# Nanobody swaps against an Erysipelotrichales ABM domain

An aspartate, flanked by a tyrosine and a glycine, sits in a short loop between two helical stretches of the target, an ABM domain-containing protein from Erysipelotrichales. The binder is a 117-residue nanobody. All structures and binding effects here come from evaluating computer-built interfaces, and none is measured.

Target sequence: MYIVLVKNKVNQSKKTEYMRDSQLFAEEMKEVAGCKDTYVLTSADYEDVIVNVEVWESKYVYEQYDGHVFLKYKEKLKSNFISNTIETYTL

Starting nanobody: QVQLQESGGGLVQPGGSLRLSCAASGSIVIRSYMGWYRQAPGKQRELVAAIARYDSTLYADSVKGRFTISRDNAKNTVYLQMNSLKPEDTAVYYCTAAIYYLLTDYWGQGTQVTVSS

Backbone model:
């Protein structure tokens, strides 16, 4: 399995709106072929950090996904975040 | 690093057409998104069109049916075909590129499109 972890630093005044849109994004991602599961996590240590987790069948399947769900949500998410990083893991 | 270079802007009469091009230098990863934003004087920047790695596209409602985004991955180039142009399409058009989930975009310097009699 291939794990994609996106750590987002969000504008604190927009956190509720970001959480709503991120949950909708994550639920739609679960319907993408080869995306096994998704999570939206709030940081236990930092109020302005939200983490998206995607669980994929394989790195190959993740790399073939064209990104159409993200394209749909990009502008809403982008207007409310400050920065992010991406990390990837294998099982 | 990605650098973006726009071309194809200019002056055109209402009802006319223009084709914008944006060439990317460097490797565009398979998961890159490319697109076009525009900004008219005194207005906020707005999304015009975006295209994912394959066929998935997104258009602003104001341009649907008139504008078509496409990409040529062999040339690392994205195109915006603009038909049935209107005065309200007058703006600086910016090419953008982004990697999936990385919300920091690369931006071109912009190309002016002017639609007037």
């Amino acid at each position: 399995m291939y794990i994609v972890l996106v750590k987002n630093k969000v504008n604190q005044s927009k956190k509720t709106e970001y959480m709503r849109d991120s949950q909708l994004f994550a639920e739609e991602m679960k319907e993408v072929a080869g995306c096994k599961d998704t999570y939206v996590l709030t940081s236990a240590d930092y109020e302005d950090v939200i983490v998206n987790v995607e669980v994929w069948e394989s790195k190959y399947v993740y790399e073939q996904y064209d990104g159409h769900v993200f394209l749909k949500y990009k502008e809403k998410l982008k207007s409310n975040f400050i920065s992010n990083t991406i990390e990837t893991y294998t099982l | 690093q990605v650098q973006l270079q726009e071309s194809g802007g200019g002056l055109v009469q209402p009802g006319g057409s223009l084709r914008l091009s944006c060439a990317a230098s460097g490797s565009i990863v398979i998961r890159s998104y490319m697109g076009w934003y525009r900004q008219a004087p005194g207005k906020q920047r707005e999304l015009v069109a975006a295209i994912a790695r394959y066929d998935s596209t997104l258009y602003a409602d104001s341009v649907k049916g008139r504008f078509t985004i496409s990409r040529d991955n062999a040339k690392n180039t994205v195109y915006l075909q603009m038909n049935s142009l209107k005065p309200e399409d007058t703006a600086v058009y910016y090419c953008t590129a982004a990697i999936y989930y990385l919300l920091t975009d690369y931006w071109g310097q912009g190309t002016q499109v002017t639609v007037s009699s």

Numbering runs sequentially along each chain and follows no antibody scheme. Each design makes its swaps in the template, the best nanobody so far, and is compared with it. The first template is the starting nanobody, which has no reliable modelled position on the target.

## Design 1: Tyr54Asp + Tyr101Phe

Swapping in Tyr54Asp + Tyr101Phe is predicted to leave the nanobody a weaker binder. One swap puts a negative charge in CDR2, and the other removes a hydroxyl from CDR3. The binder is not reliably placed before or after, so no contacts explain the loss and neither swap can be singled out. The template stays.

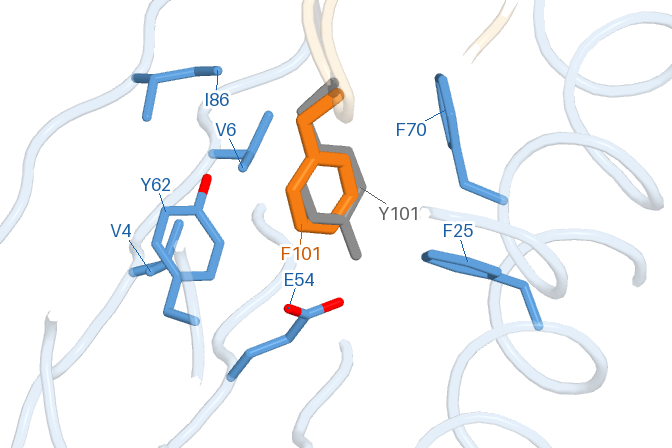
Tyr101Phe near target Val4, Val6, Phe25, Glu54, Tyr62, Phe70 and Ile86, with the old side chain gray, the new one orange and target residues blue. Throughout, dashed lines are the polar contacts of just the one model drawn; some don't hold up in repeat predictions, and the text doesn't count them.

## Design 2: Ala52Ser

As a result of Ala52Ser, predicted affinity decreases. The swap adds a hydroxyl to a small CDR2 side chain, but the binding mode remains uncertain and offers no explanation. Ala52 is kept.

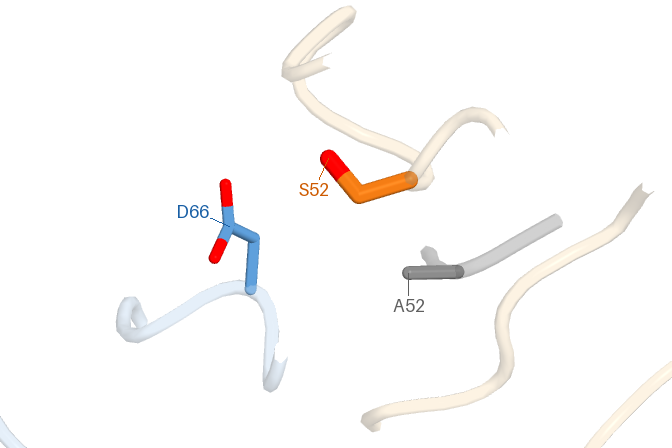
Ala52Ser beside target Asp66.

## Design 3: Tyr54Leu + Leu58Tyr

For Tyr54Leu + Leu58Tyr, the affinity forecast is a decline from the template. An aromatic and an aliphatic side chain trade places within CDR2. The model still cannot settle on a complex, so the cause is unknown, and both swaps are dropped.

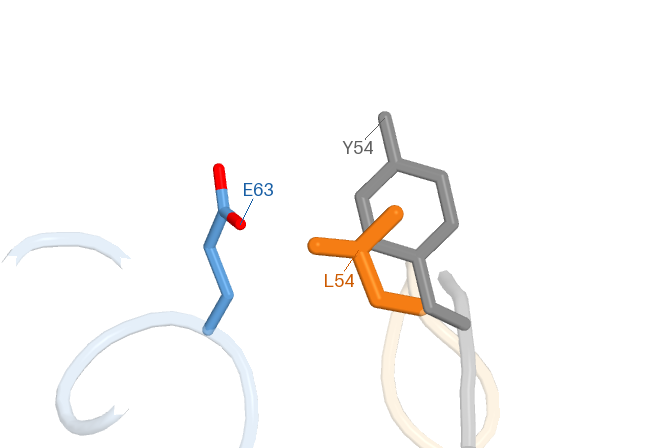
Tyr54Leu near target Glu63, with the old binder laid onto the new pose.

## Design 4: Tyr54Arg

Swapping in Tyr54Arg is expected to make the nanobody a far stronger binder. A well-defined complex now appears. In CDR2, binder Arg54 hydrogen-bonds to the backbone of target Gln64 and lies against target Asp66, to which its own backbone also hydrogen-bonds.

A long, positive hydrogen-bond donor plausibly suits this acidic stretch better than tyrosine, aspartate or leucine, although the last two were tried only alongside other swaps. This design becomes the template.

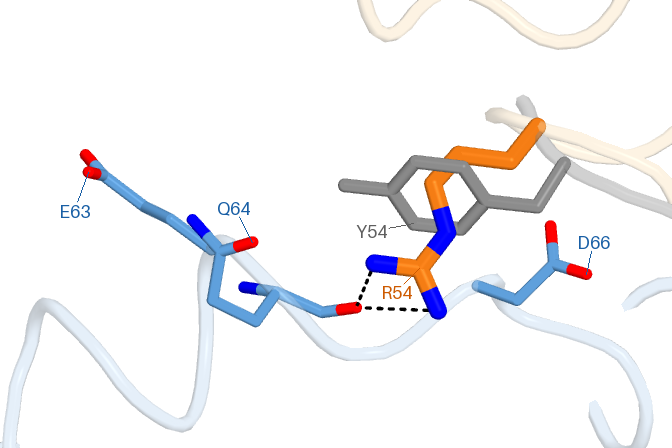
Tyr54Arg with target Glu63, Gln64 and Asp66.

## Design 5: Ser56Ala

With Ser56Ala, computed affinity decreases. Binder Ser56, in CDR2, hydrogen-bonds to target Asp66 through its side chain and backbone, and rests on target His68. Alanine keeps only the His68 contact.

Binder Arg54 gains contact with target Gln64, but Asp66 loses its backbone hydrogen bonds from binder Arg53 and Arg54 and its contact with binder Ala52. The hydroxyl seems to organize the loop around the aspartate. Serine stays.

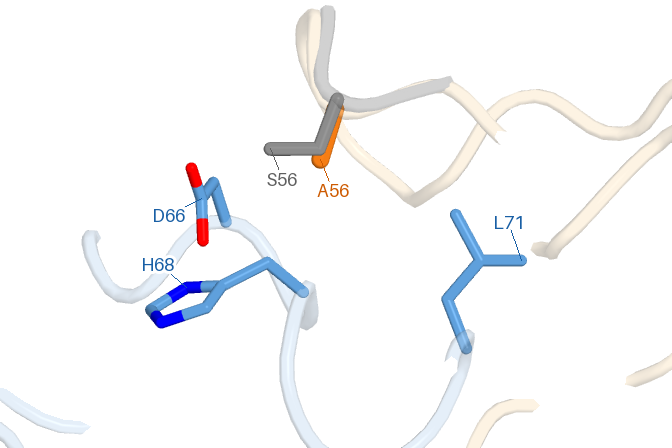
Ser56Ala with target Asp66, His68 and Leu71.

## Design 6: Tyr100Leu

The prediction for Tyr100Leu is an improvement in affinity over the template. In CDR3, binder Tyr100 lies against target Tyr62, Tyr65, Gly67 and Phe70. Leucine keeps the aromatic partners and gives up Gly67. Meanwhile binder Tyr101 gains contact with target Tyr62, and binder Arg54 with target Gln64.

The smaller hydrophobic side chain probably fits this aromatic patch more easily and lets its neighbours settle. Leu100 is carried forward.

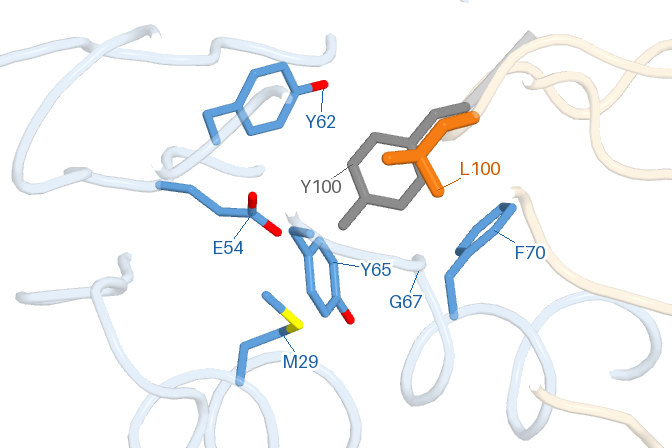
Tyr100Leu among target Met29, Glu54, Tyr62, Tyr65, Gly67 and Phe70.

## Design 7: Arg31Ile

Swapping in Arg31Ile leaves the nanobody a far weaker binder in the model. From CDR1, binder Arg31 hydrogen-bonds to the backbone of target Glu63, whereas isoleucine cannot donate such a bond and finds no lasting partner.

Binder Tyr33 also loses target Phe70, binder Ala52 loses target Asp66, and the hydrogen bond from binder Tyr37 to target Lys78 disappears. Such scattered losses suggest that the whole nanobody shifts. The swap is discarded.

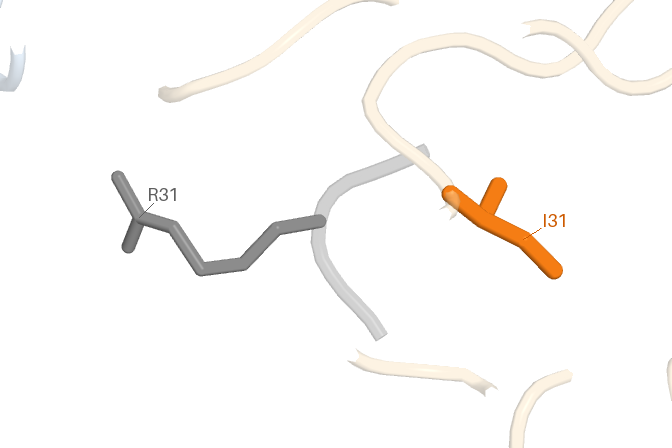
Arg31Ile, with the old binder laid onto the new pose and no target residue close enough to draw.

## Design 8: Asp55Asn

After Asp55Asn, predicted affinity holds about level. Binder Asp55, in CDR2, makes a backbone hydrogen bond to target Asp66 while placing a like charge near it. Asparagine keeps the bond and removes the charge. Since nothing is gained, the repulsion appears to cost little. The template retains Asp55.

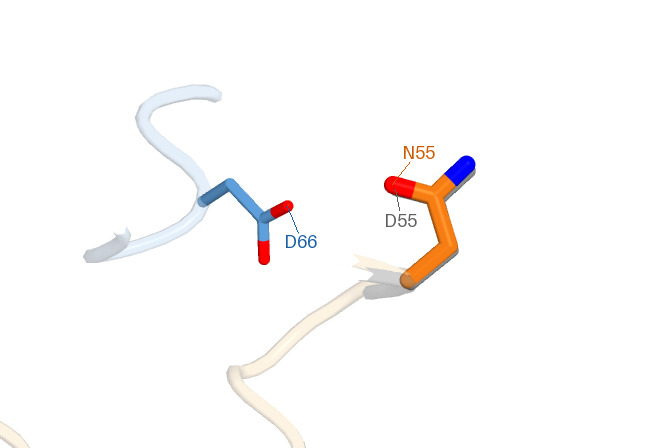
Asp55Asn beside target Asp66.

## Design 9: Ser56Ala

For Ser56Ala, now on the template carrying Leu100, the affinity forecast is a steep decline. Alanine touches target Asp66 but forms none of serine's hydrogen bonds to it, and loses target His68. Once more Asp66 parts from binder Ala52 and from the backbones of binder Arg53 and Arg54. The repeat supports an organizing role for the hydroxyl, and Ser56 remains.

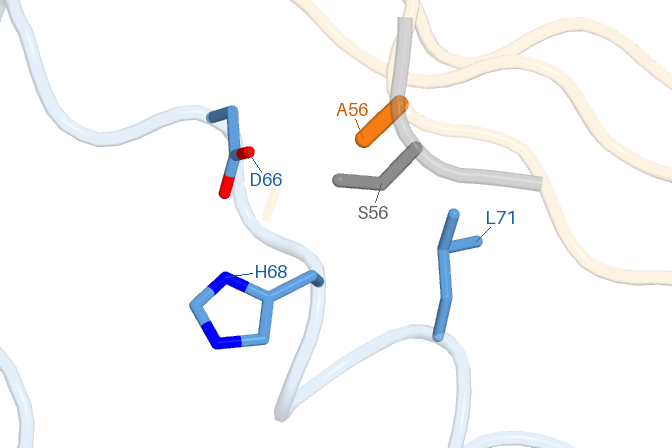
Ser56Ala with target Asp66, His68 and Leu71.

## Design 10: Asp55Gly

Swapping in Asp55Gly is predicted to give a weaker binder. Like asparagine, glycine removes the charge and keeps the backbone hydrogen bond to target Asp66. Elsewhere, binder Arg31 gains hydrogen bonds to the backbones of target Tyr62 and Tyr65, but binder Tyr33 loses target Gly67 and binder Tyr37 loses its bond to target Lys78.

Because asparagine is tolerated, glycine's flexibility is a likelier cause than the missing charge. The template is unchanged.

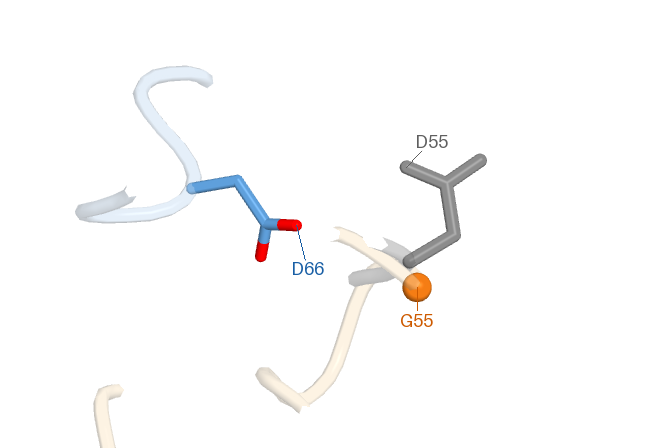
Asp55Gly beside target Asp66.

## Design 11: Leu102Ala

As a result of Leu102Ala, expected affinity increases. Binder Leu102, in CDR3, lies along a target strand at Asn84, Thr85 and Ile86. Alanine only grazes target Phe70, Lys74, Asn84 and Ile86. Less bulk may help CDR3 seat against the strand, though the contacts alone do not explain the gain. This is the new template.

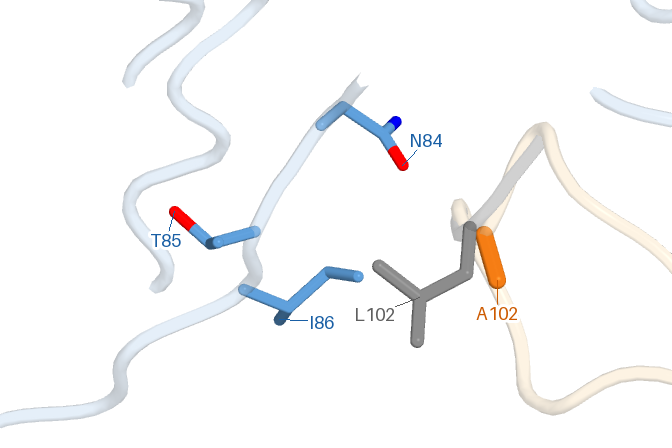
Leu102Ala beside target Asn84, Thr85 and Ile86.

## Design 12: Leu58Val

The computed affinity for Leu58Val falls far below the template's. Either side chain at this CDR2 position meets Leu71 on a target helix. With valine, however, binder Arg53 moves its hydrogen bond from the backbone of target Tyr62 to that of Glu63, and binder Asp55 loses its backbone bond to target Asp66.

The shorter, beta-branched side chain may reach Leu71 only by displacing CDR2. Leucine is kept.

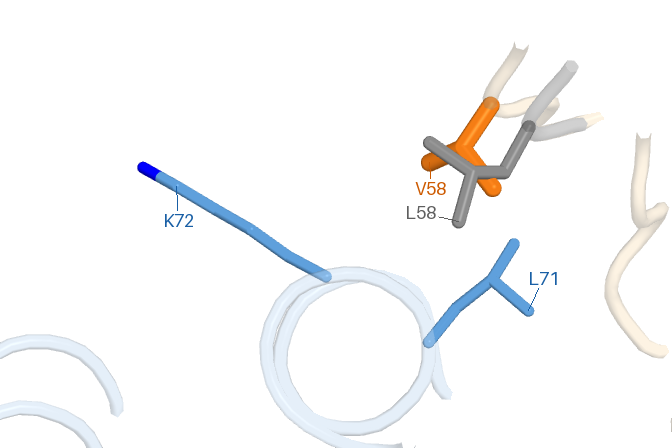
Leu58Val near target Leu71 and Lys72.

## Design 13: Ser32Asn + Tyr33Ile

Swapping in Ser32Asn + Tyr33Ile is expected to yield a stronger binder. Both lie in CDR1, where position 32 has no persistent target contact before or after. Binder Tyr33 hydrogen-bonds to the backbones of target Gly67 and Leu71 and presses against them and Phe70. Isoleucine keeps only Phe70.

A compact hydrophobic group may fit better here, but the lost contacts do not explain an improvement, and neither swap is tested alone. Both enter the template.

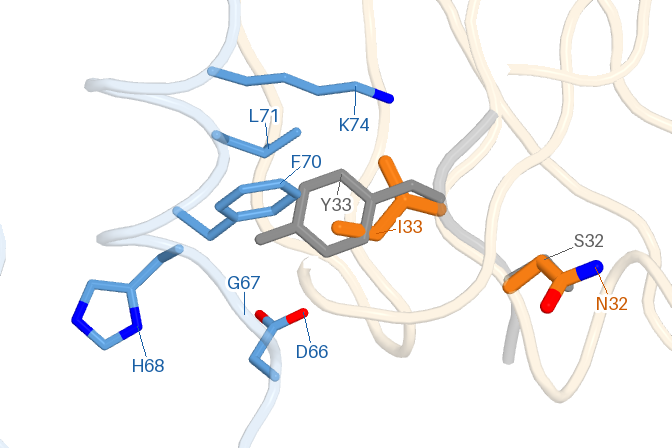
Ser32Asn + Tyr33Ile with target Asp66, Gly67, His68, Phe70, Leu71 and Lys74.

## Design 14: Asp105Asn

With Asp105Asn, modelled affinity decreases. Binder Asp105, in CDR3, forms salt bridges with Lys74 and Lys78 on a target helix. Asparagine has nearly the same shape but manages only a hydrogen bond to Lys74, which points to the negative charge as the useful feature. Asp105 stays.

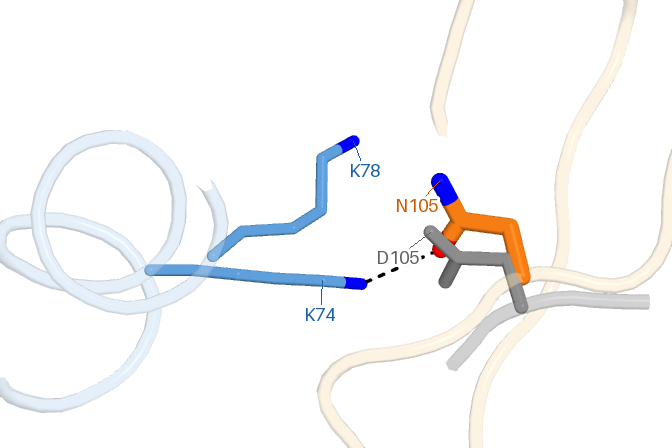
Asp105Asn facing target Lys74 and Lys78.

## Design 15: Leu58Gly

For Leu58Gly, the prediction is a large drop in affinity from the template. Glycine removes the side chain that meets target Leu71, and the nanobody can no longer be placed reliably. Together with the valine result, this suggests that leucine's reach helps position CDR2. The swap is not kept.

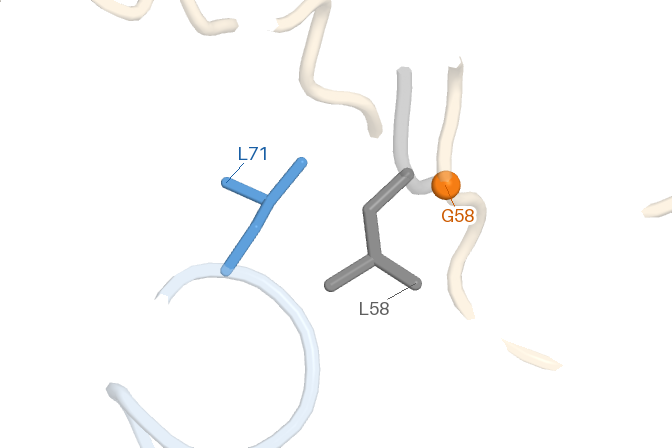
Leu58Gly near target Leu71.

## Design 16: Ala52Ser

Swapping Ala52Ser into the current template is predicted to leave a far weaker binder. Binder Ala52 sits against target Asp66. Serine keeps that contact and adds a hydrogen bond, but the backbones of binder Arg53 and Ser56 lose theirs to the same aspartate.

The new hydroxyl probably crowds or competes with the existing network. The direction matches design 2, and alanine remains.

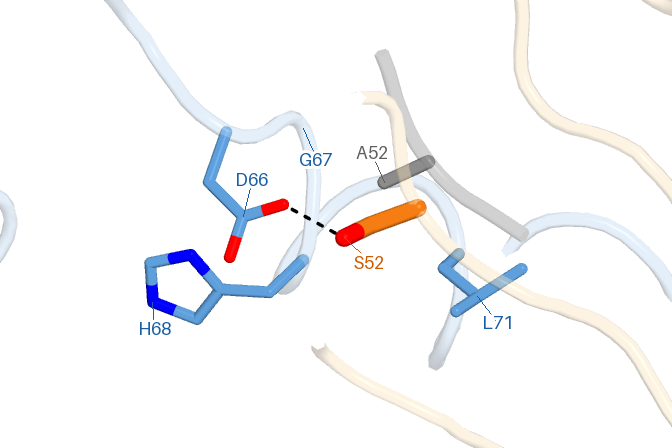
Ala52Ser with target Asp66, Gly67, His68 and Leu71.

## Design 17: Val29Ser

Following Val29Ser, computed affinity is essentially unchanged. Neither valine nor serine at this CDR1 position stays in touch with the target, which is probably why the added polarity matters little. The template keeps Val29.

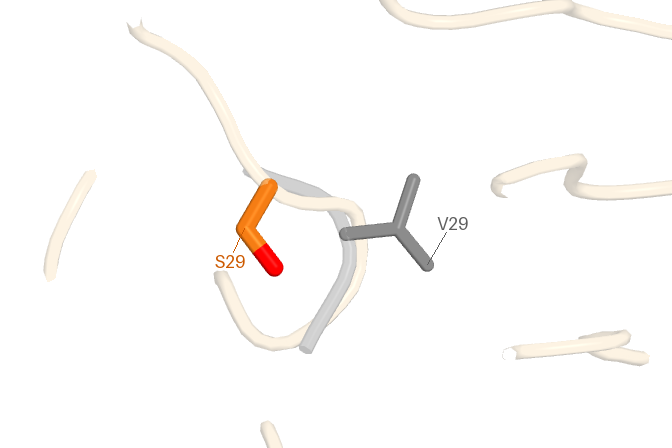
Val29Ser, with no target residue close enough to draw.

## Design 18: Asp105Val

The affinity forecast for Asp105Val is a sharp decline from the template. The salt bridges to target Lys74 and Lys78 vanish, and valine merely brushes Lys78. Asparagine can still hydrogen-bond here and costs less, so the lysines appear to prefer a negative partner, then a polar one, over a hydrophobic one. Asp105 is retained.

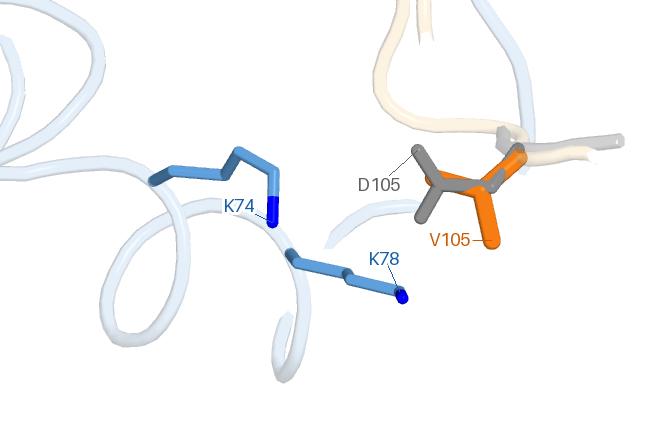
Asp105Val facing target Lys74 and Lys78.

## The resulting nanobody

The best overall is design 13, which carries Ser32Asn + Tyr33Ile + Tyr54Arg + Tyr100Leu + Leu102Ala. It has a confidently modelled interface and is predicted to bind far better than the starting nanobody.

Final sequence: QVQLQESGGGLVQPGGSLRLSCAASGSIVIRNIMGWYRQAPGKQRELVAAIARRDSTLYADSVKGRFTISRDNAKNTVYLQMNSLKPEDTAVYYCTAAILYALTDYWGQGTQVTVSS

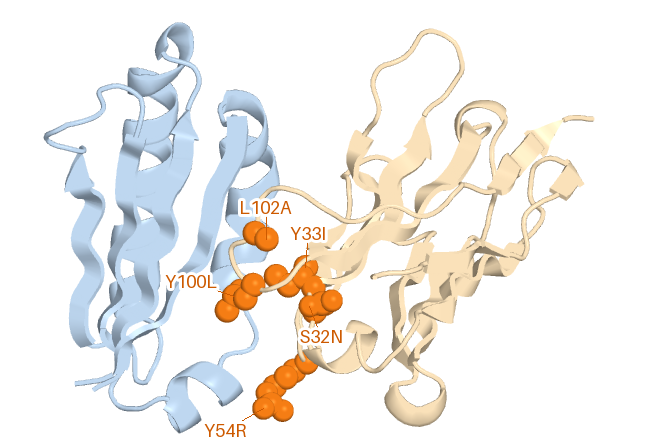
The whole final complex, with the target pale blue, the binder pale orange and side chains that differ from the start as orange spheres.

## What this target wants

The predictions favor a CDR2 that wraps target Asp66 in hydrogen bonds. That means serine at binder position 56, alanine at 52, and undisturbed backbone at 53 and 54. Binder Arg53 and Arg54 also bond to the target backbone from Tyr62 to Tyr65, and Leu58 provides the reach to target Leu71. Arginine is favored over isoleucine at binder position 31, although it has no steady contact in the final model.

In CDR3, they favor leucine at 100 against target Tyr62, Tyr65 and Phe70, a small residue at 102, and a negative charge at 105 for target Lys74 and Lys78. Binder Tyr101 fills a largely hydrophobic pocket that includes target Val4, Val6, Phe25 and Ile86, and hydrogen-bonds to target Glu54. Binder Leu103 lies against target Phe70, Leu77 and Phe81, while framework Tyr37 hydrogen-bonds to target Glu75 and Lys78. No swap tests these three alone. Binder Asn32 and Ile33 are supported only as a pair.

The changes to avoid in the binder, by these predictions, are removing the hydroxyl at 56, adding one at 52, shortening Leu58, neutralizing Asp105 and placing glycine at 55. Serine at 29 and asparagine at 55 are tolerated but bring no expected gain.